# Reading a Nanobody Interface on a SnoaL-like Domain

## The covered surface

The surface at issue is a patch made of one loop and the helices beside it. It belongs to a SnoaL-like domain-containing protein from Helotiales, and the sequence below may be only one domain of that protein. The binder is a nanobody, a single antibody domain that reaches its target mainly through three loops, CDR1, CDR2 and CDR3. Every structure and outcome here is a model's prediction, and none has been tested at the bench.

Target sequence: MAASKNNHTLETLWKHMSTLSPTTPLGTLTEITTFFAPTGSFYLHGMTQGPSTSHASLITTLQTLQTYWKIVERKLVTHVEGEDGTIVNAMSNKLLILGKEVNGFAECEVVRFDEDARIKEYLLYCDAAAVKEAFAQKAVEEEE

Starting binder, the first reference: EVQLVESGGGLVQAGGSLRLSCVASGITRLSFAMAWYRQPPGNERDWVATIIGSNTFYADSVKGRFTVSRDNAKNTLYLQMNSLEPEDTATYYCWDFERDIWGQGTLVTVSS

Folding the sequences together gives this model.
């Protein structure tokens, strides 16, 4: 029951993340920040920018993300909840990257929470090769 | 074979401006996503700005003062730095997200 509060926060976050698009209103992005502690960090390791550590910078990160990324299907492969409330989810997701389908995208999130079940630290690990390929294809298309 | 070469660094007084350039060679086009990072003396490399296509994004510490831009015809990424502060002193690097390559850096020193 107590461990499920942290999982509820994370699953609710993903419910909101699944609605992101290039036209997502600021109010939706602001609502996402409420799942994070005020100095809670968000970092997509190896992607296009450095970590955010505030609600204001998280909004900037989400605005960046929504220009190229959309989740189509989130599939949990392995779920671990540590004794300290840390959640680790290995996932195999279907994404759209710049409108291009990426299937079976392996990524792992490591999420730490404060005492109020707000996200204190969000880390994502992935092999960005398929994302980079989609970016390269888009660059070629726009040269026309 | 692909190289990124930064230029335009130097010594500047606080409140001044510099424009950095990053020229890509050995390729026919810039990557769709390019970024600027900086490494202050004795510190870790910090993210500064990212450009994805025509969209630009900035670290909070430089927002409103720095502008990233690109000229695809010249295979060049730019960083316009205004209202420079001593805390902006660092070696500035451009980064190609798609190719995962870095330039060698250009030193910016801001004196008070």
């Amino acid at each position: 029951m107590a461990a499920s509060k942290n999982n509820h926060t994370l699953e609710t976050l993903w419910k909101h993340m699944s609605t992101l698009s290039p036209t997502t209103p600021l109010g939706t992005l602001t609502e996402i920040t409420t799942f994070f502690a005020p100095t809670g960090s968000f970092y997509l390791h190896g992607m296009t920018q450095g970590p955010s550590t505030s609600h204001a910078s998280l909004i900037t990160t989400l605005q960046t993300l929504q220009t190229y990324w959309k989740i189509v299907e989130r599939k949990l492969v392995t779920h671990v909840e540590g004794e300290d409330g840390t959640i680790v989810n290995a996932m195999s997701n279907k994404l759209l990257i710049l409108g291009k389908e990426v299937n079976g995208f392996a990524e792992c999130e490591v999420v730490r929470f404060d005492e109020d079940a707000r996200i204190k630290e969000y880390l994502l690990y992935c092999d960005a090769a398929a994302v980079k390929e989609a970016f390269a294809q888009k660059a070629v298309e726009e040269e026309e | 074979e692909v190289q990124l070469v930064e230029s335009g660094g130097g010594l500047v007084q606080a409140g001044g401006s510099l424009r950095l350039s990053c020229v890509a060679s050995g390729i026919t086009r810039l990557s769709f996503a390019m970024a600027w990072y900086r490494q202050p003396p004795g510190n870790e490399r910090d993210w500064v700005a990212t450009i994805i296509g025509s969209n630009t994004f900035y670290a909070d510490s430089v927002k409103g003062r720095f502008t990233v831009s690109r000229d695809n015809a010249k295979n060049t990424l730019y960083l316009q730095m205004n209202s420079l502060e001593p805390e902006d002193t660092a070696t500035y690097y451009c980064w190609d997200f798609e190719r995962d390559i870095w330039g060698q850096g250009t030193l910016v020193t801001v004196s008070s």

Residues are numbered sequentially along each chain, so binder numbers do not follow an antibody numbering scheme.

The target's loop runs from G46 to S54. Beside it lie a helical stretch from A56 to Y68, a second from A128 to E143, and the lone loop residue L98. The patch is mixed: F135, L98 and V131 are greasy, T48, T64 and Q63 are polar, K132 and K138 are positive, and E142 and E143 are negative. In the starting model, the binder's CDR1 lies along the later helix, CDR2 sits over T48 and the earlier helix, and CDR3 reaches M47, T48 and F135.

## CDR1 and CDR3 along the later helix

Round 1 is a single CDR1 edit. On the matter of F32→L, binding is predicted to suffer, and by a wide margin. In the reference, F32 lies against the target's L98, F135, K138, A139 and E142. The model finds no dependable placement for the variant, so there are no new contacts to read. Leucine is also greasy but smaller, and probably fills less of that space. The reference stays.

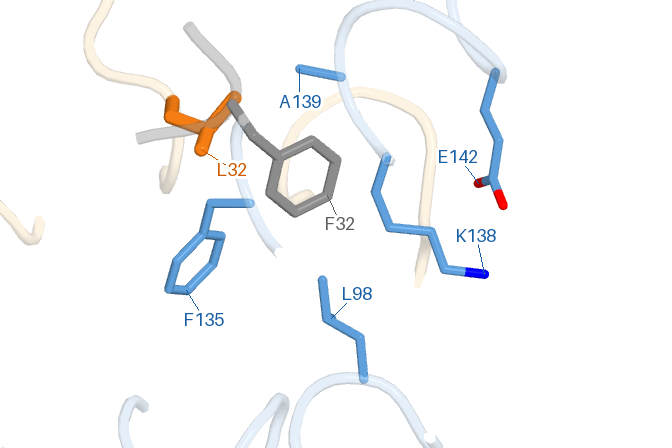
F32→L in close-up, with the old side chain in gray, the new one in orange, and the target's L98, F135, K138, A139 and E142 in blue. Dashes in these pictures mark polar contacts in a single prediction; the text counts only contacts that most of the models share.

Round 2 joins three edits, R29→G/Y58→L/F97→R, in CDR1, CDR2 and CDR3. Against the reference, the set likely loses on binding, heavily. R29 rests on A136, A139 and E143, Y58 is only just within reach of T60, and F97 covers M47, T48, V131, K132 and F135. Again the variant has no settled placement. Arginine at 97 would bring a positive charge near K132, a plausible strain, but three edits together cannot be given separate shares of the loss. The reference is unchanged.

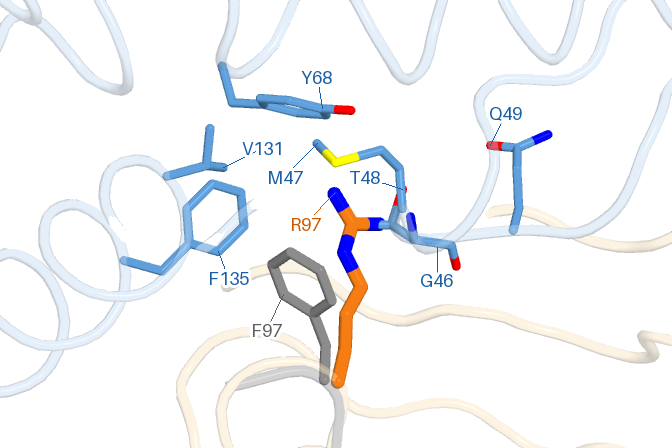
F97→R laid onto the earlier design's pose, near the target's M47, T48, Y68, V131 and F135.

Round 3 takes T50→N/N55→Y/F97→L, two edits in CDR2 and one in CDR3. The variant — drop; it is predicted to bind the target much worse. This time there is a pose to inspect, and it has shifted. T50 used its side chain to hydrogen-bond to the backbone of T48; N50 hydrogen-bonds to T67 instead. N55 grazed T67, while Y55 only grazes K138 and E142. F97 had five target neighbors, and L97 keeps just F135 and adds Y68. Elsewhere the binder's Y37 and E44 gain hydrogen bonds to T64 and S54, and W47 trades Q49 and G50 for Q63, while I52 loses T48. The new polar contacts seemingly do not repay what is lost around T48, though no single edit can be blamed. The reference holds.

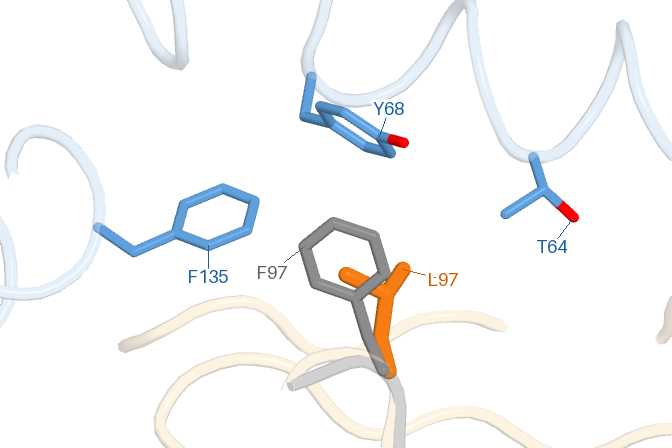
F97→L with the old binder laid onto the new pose, near the target's T64, Y68 and F135.

Round 4 returns to CDR1 alone. The R29→Y change is predicted to hurt binding, by a large amount. R29 touches A136, A139 and E143, and the tyrosine variant gives no trustworthy pose. Tyrosine lacks arginine's positive charge, so losing a favorable charge near E143 may be part of the cost in this setting. R29 remains in the reference.

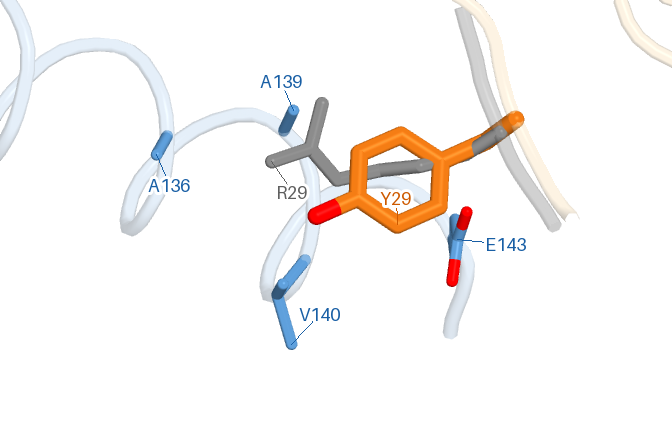
R29→Y laid onto the earlier design's pose, near the target's A136, A139, V140 and E143.

Round 5 combines CDR1, CDR2 and CDR3. Variant A33→L/N55→T/F97→Y, scored against the target: a large predicted loss in affinity. A33 is a small residue against F135, N55 is at the edge of contact with T67, and F97 has the broad contacts already described. No reliable placement emerges. The bulkier leucine may crowd the space beside F135, but the combination leaves that unproven. None of the three edits is carried forward.

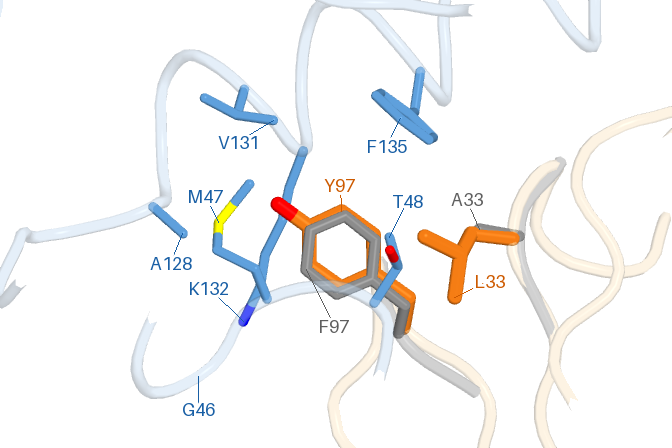
F97→Y and A33→L laid onto the earlier design's pose, near the target's M47, T48, K132 and F135.

## CDR2 over T48 and the earlier helix

Round 6 tries a charge in CDR2. On the matter of I52→K, binding is predicted to suffer severely. I52 nestles against T48 and Y68, and the model cannot place the lysine variant with confidence. A likely reason is that a charged side chain fits poorly where a greasy one was in close contact. I52 stays.

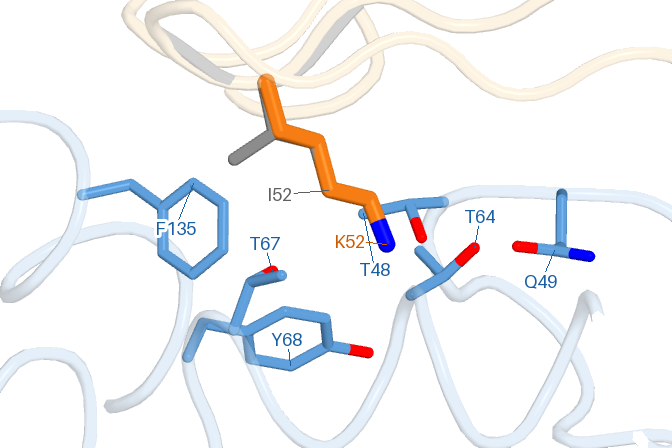
I52→K laid onto the earlier design's pose, near the target's T48, T67, Y68 and F135.

Round 7 keeps the same position greasy but enlarges it. Against the reference, I52→F likely loses on binding, again by a wide margin. The same contacts with T48 and Y68 are at stake, and the variant's pose is unresolved. Since phenylalanine is greasy too, its extra bulk is the more likely problem. The reference does not move.

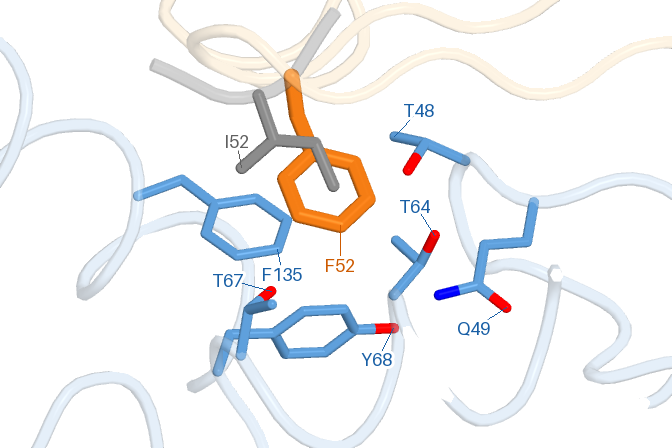
I52→F in close-up, near the target's T48, T64, T67, Y68 and F135.

Round 8 moves along CDR2. The F57→Y variant — drop; it is predicted to bind the target far worse. F57 leans on Q63 and T64. Tyrosine keeps the aromatic ring and adds only a hydroxyl, and with no firm pose the contacts do not explain so large a loss. F57 is retained.

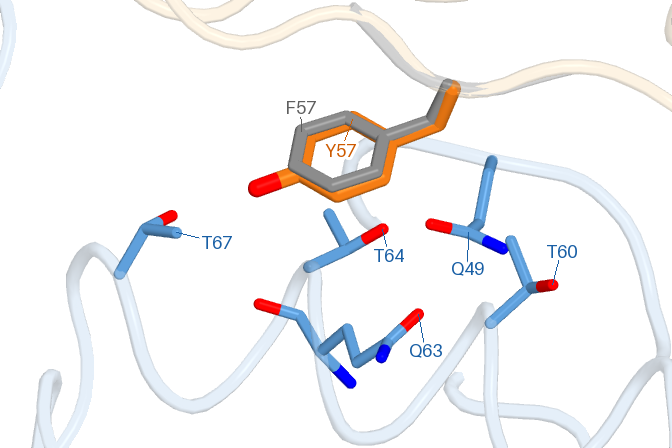
F57→Y laid onto the earlier design's pose, near the target's T60, Q63, T64 and T67.

## Position 97 and its CDR1 neighbors

Round 9 tests a CDR3 edit by itself. The F97→Y change is predicted to help binding, a plain gain, and Y97 enters the reference. The tyrosine still covers M47, T48, K132 and F135, gives up V131, adds G46, and hydrogen-bonds through its side chain to the backbone of G46. W47 gains T60 but loses G50, F57 gains T67, and T50 loses both its hydrogen bond and its packing at T48. The likely advantage is an aromatic ring that also carries a polar group. This result also bears on round 5: F97→Y alone does not account for that loss, so suspicion shifts to A33→L, N55→T or the combination.

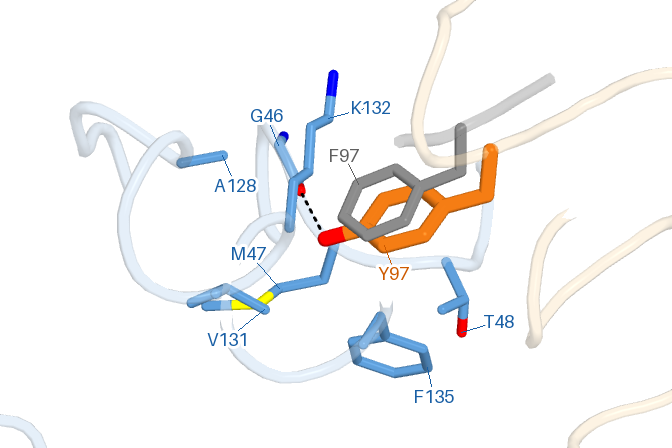
F97→Y in close-up, near the target's G46, M47, T48, K132 and F135.

Round 10 goes back to CDR1, now with Y97 in place. Variant R29→F, scored against the target: a large predicted loss in affinity. R29 lies against A139 and E143 in this reference, and phenylalanine leaves the model without a dependable pose. As with R29→Y, an aromatic ring replaces a positive charge near E143, which may matter in this setting. R29 stays.

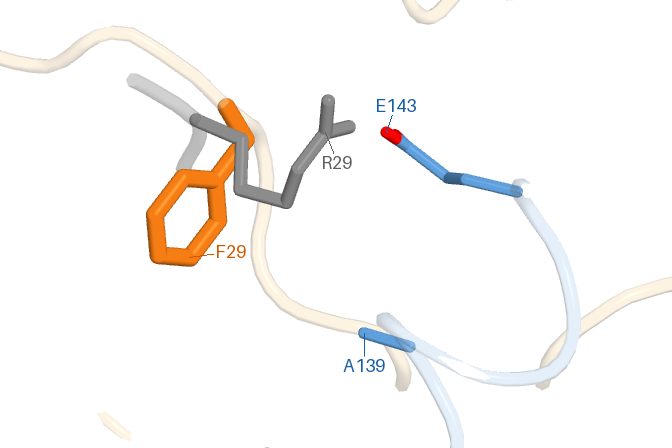
R29→F in close-up, near the target's A139 and E143.

Round 11 puts a charge at the neighboring CDR1 contact. On the matter of F32→R, binding is predicted to suffer greatly. F32 still touches L98, F135, K138, A139 and E142. Arginine could attract E142 but repel K138, and without a settled pose the contacts cannot say which matters more. The reference keeps F32.

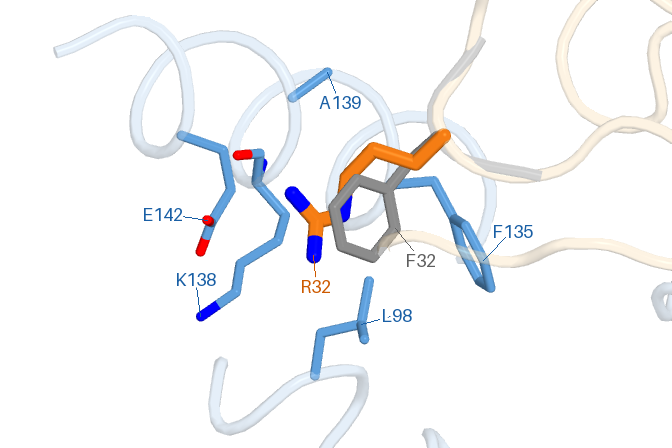
F32→R laid onto the earlier design's pose, near the target's L98, F135, K138, A139 and E142.

## Position 57 and the CDR3 contacts

Round 12 edits all three loops with R29→H/F57→L/D100→E. Against the reference, the set likely loses on binding by a wide margin. R29 rests on A139 and E143, F57 on Q63, T64 and T67, and D100 comes just close enough to K132 to notice. The pose is not resolved. D100→E at least preserves the negative charge, but the shares of the loss cannot be separated. All three original residues remain.

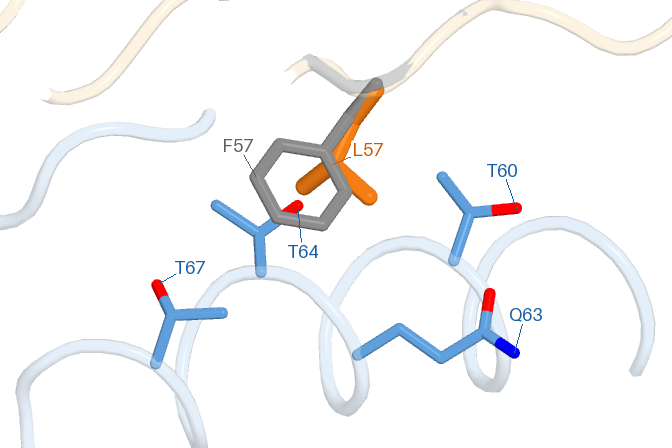
F57→L laid onto the earlier design's pose, near the target's T60, Q63, T64 and T67.

Round 13 isolates position 57. The F57→T variant — no gain, no loss, by prediction; the reference keeps F57. Threonine gives up the packing on Q63, T64 and T67 for a hydrogen bond to T64. Around it, Y37 and T50 gain hydrogen bonds to the backbone of T48 and W47 regains G50, while F32 loses E142, W47 loses T60 and E98 loses A136. A small polar residue suits this polar stretch, so the exchange plausibly balances.

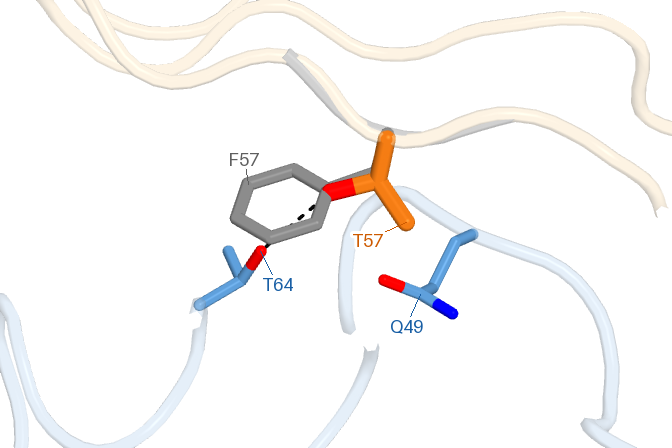
F57→T with the old binder laid onto the new pose, near the target's Q49 and T64.

Round 14 brings together L30→I/F57→H/Y97→I, one edit in each CDR. The change is predicted to hurt binding badly. L30 has no steady target contact, F57 covers Q63, T64 and T67, and Y97 holds G46 and packs around T48 and F135. The variant cannot be placed reliably. Isoleucine at 97 has neither the ring nor the hydroxyl, a likely handicap, though the other edits may contribute. The reference stands.

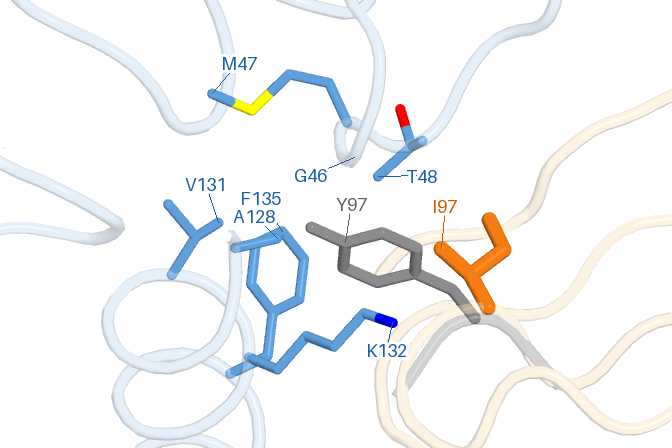
Y97→I laid onto the earlier design's pose, near the target's G46, M47, T48, K132 and F135.

Round 15 edits position 97 alone. Variant Y97→E, scored against the target: a large predicted loss in affinity. Glutamate could in principle attract K132, but no firm pose shows it doing so. Losing the aromatic ring that lies against M47, T48 and F135 is the likelier cost. Y97 remains.

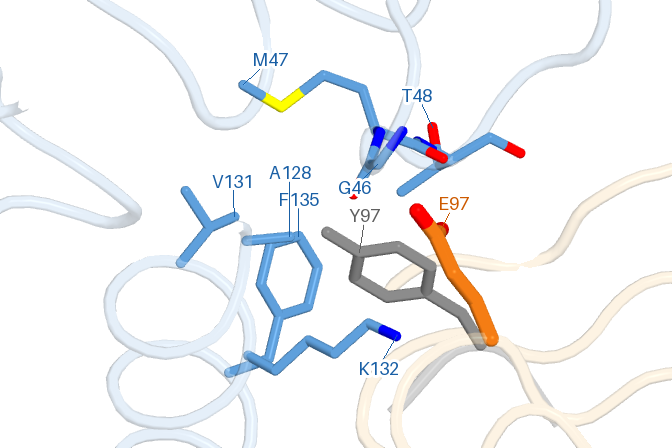
Y97→E laid onto the earlier design's pose, near the target's G46, M47, T48, K132 and F135.

## CDR1 and CDR2 considered together

Round 16 combines R29→F/F32→Y/F57→T. On the matter of this set, binding is predicted to improve plainly, and all three edits join the reference. F29 touches A139, V140 and E143. Y32 keeps L98, F135, K138 and E142 but drops A139. T57 hydrogen-bonds to Q49 and still touches T64. T50 recovers its hydrogen bond and packing at T48, and W47 exchanges T60 for G50. R29→F alone was predicted to lose heavily and F57→T alone to tie, so the gain seems to depend on the combination; F32→Y has no solo test.

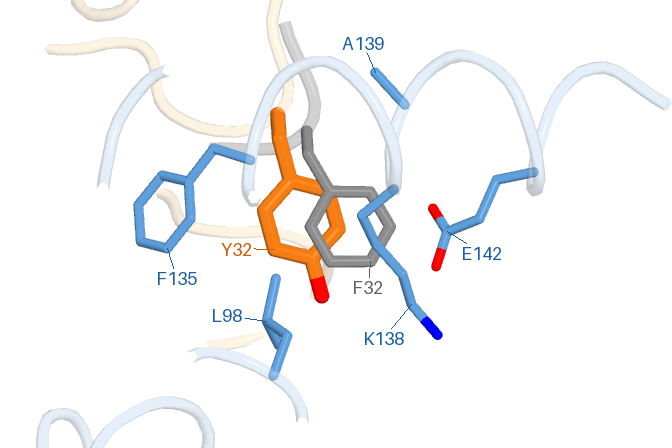
F32→Y in close-up, near the target's L98, F135, K138, A139 and E142.

Round 17 builds on that reference with Y32→R/I52→L/E98→T. Against it, the set likely wins on binding, a plain gain, and all three edits are kept. R32 retains L98 and F135, loses its packing on K138, and forms a salt bridge with E142. L52 keeps T48, Y68 and F135 and adds T64. At 98, the contact with K132 gives way to one with A136, while F135 remains. Nearby, A33 moves from F135 to T48, N55 gains T64, T57 trades T64 for Q49, and F29 loses V140. The opposite charges of R32 and E142 probably help, but the credit is shared. Arginine at 32 was predicted to lose heavily in round 11, so its value appears to depend on its surroundings.

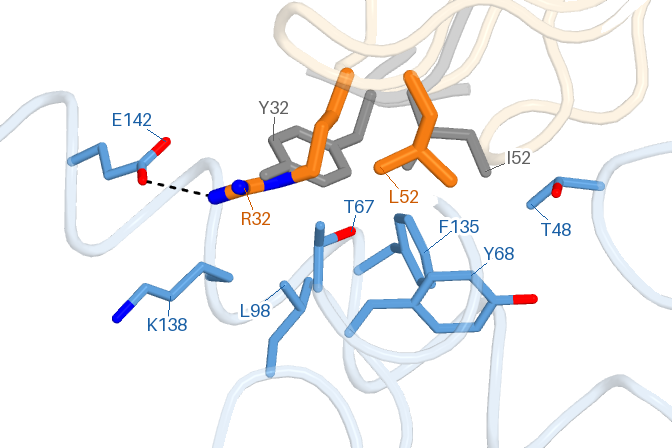
I52→L and Y32→R in close-up, near the target's T48, Y68, L98, F135 and E142.

Round 18 trims one CDR1 side chain. The F29→L variant — no gain, no loss, by prediction; F29 stays in the reference. F29 touches A139 and E143, whereas L29 has no steady target contact. S31 gains a hydrogen bond to E142, but R32 loses L98, F135 and its salt bridge. That new bond may offset part of the loss; the contacts do not fully explain a tie.

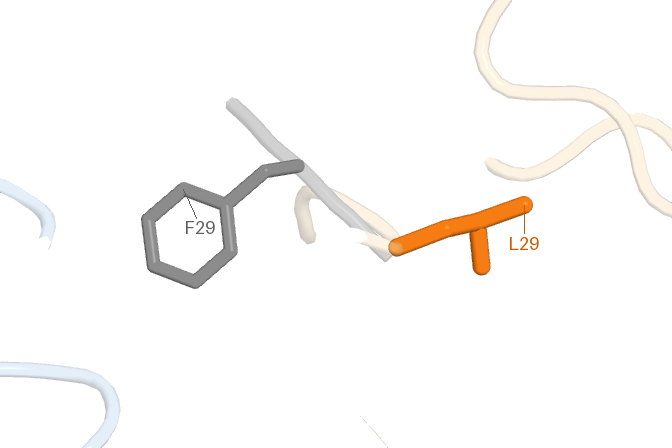
F29→L with the old binder laid onto the new pose; no target residue is close enough to be drawn.

## The whole interface

The overall best is the round 17 design, predicted to bind far better than the starting binder. It carries R29→F/F32→R/I52→L/F57→T/F97→Y/E98→T.

Final binder: EVQLVESGGGLVQAGGSLRLSCVASGITFLSRAMAWYRQPPGNERDWVATILGSNTTYADSVKGRFTVSRDNAKNTLYLQMNSLEPEDTATYYCWDYTRDIWGQGTLVTVSS

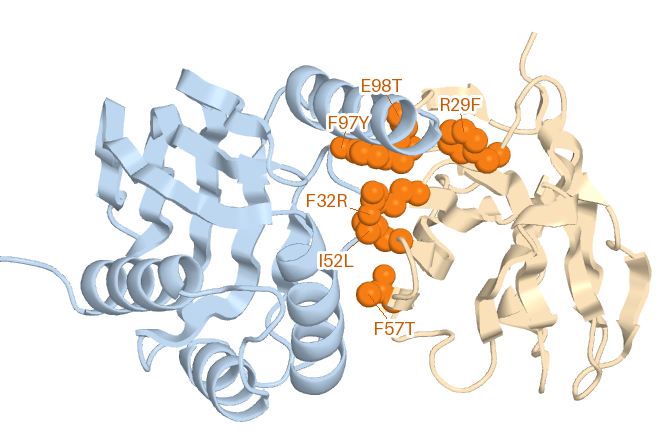
The whole final complex, with the target in pale blue, the binder in pale orange, and the side chains that differ from the start as orange spheres.

## What this target wants from a binder

The predictions favor a tyrosine at binder position 97, where a ring covers M47, T48 and F135 and a hydroxyl adds a link to G46. This is the best-isolated lesson: phenylalanine is workable but weaker by prediction, glutamate alone loses heavily, and leucine, isoleucine and arginine appear only in losing combinations.

At 52, they favor a greasy side chain of middle size against T48 and Y68. Isoleucine serves, and leucine belongs to a winning set; lysine and phenylalanine are each best avoided. At 57, threonine suits the polar surroundings as well as phenylalanine does, but tyrosine does not.

CDR1 should be designed as a unit. Arginine at 32 can pair with E142, yet both it and phenylalanine at 29 are predicted to do well only after neighboring residues change. Leucine at 32 is unpromising in the one setting tried.

The final model also relies on polar anchors that deserve care: T50 at the backbone of T48, D60 at T53, S54 and S57, and D100 in a salt bridge with K132. D60 was never varied, and T50 and D100 were edited only within losing sets, so keeping them is prudent rather than proven. The same caution applies to enlarging A33, and the benefit of threonine at 98 remains unseparated from its companions.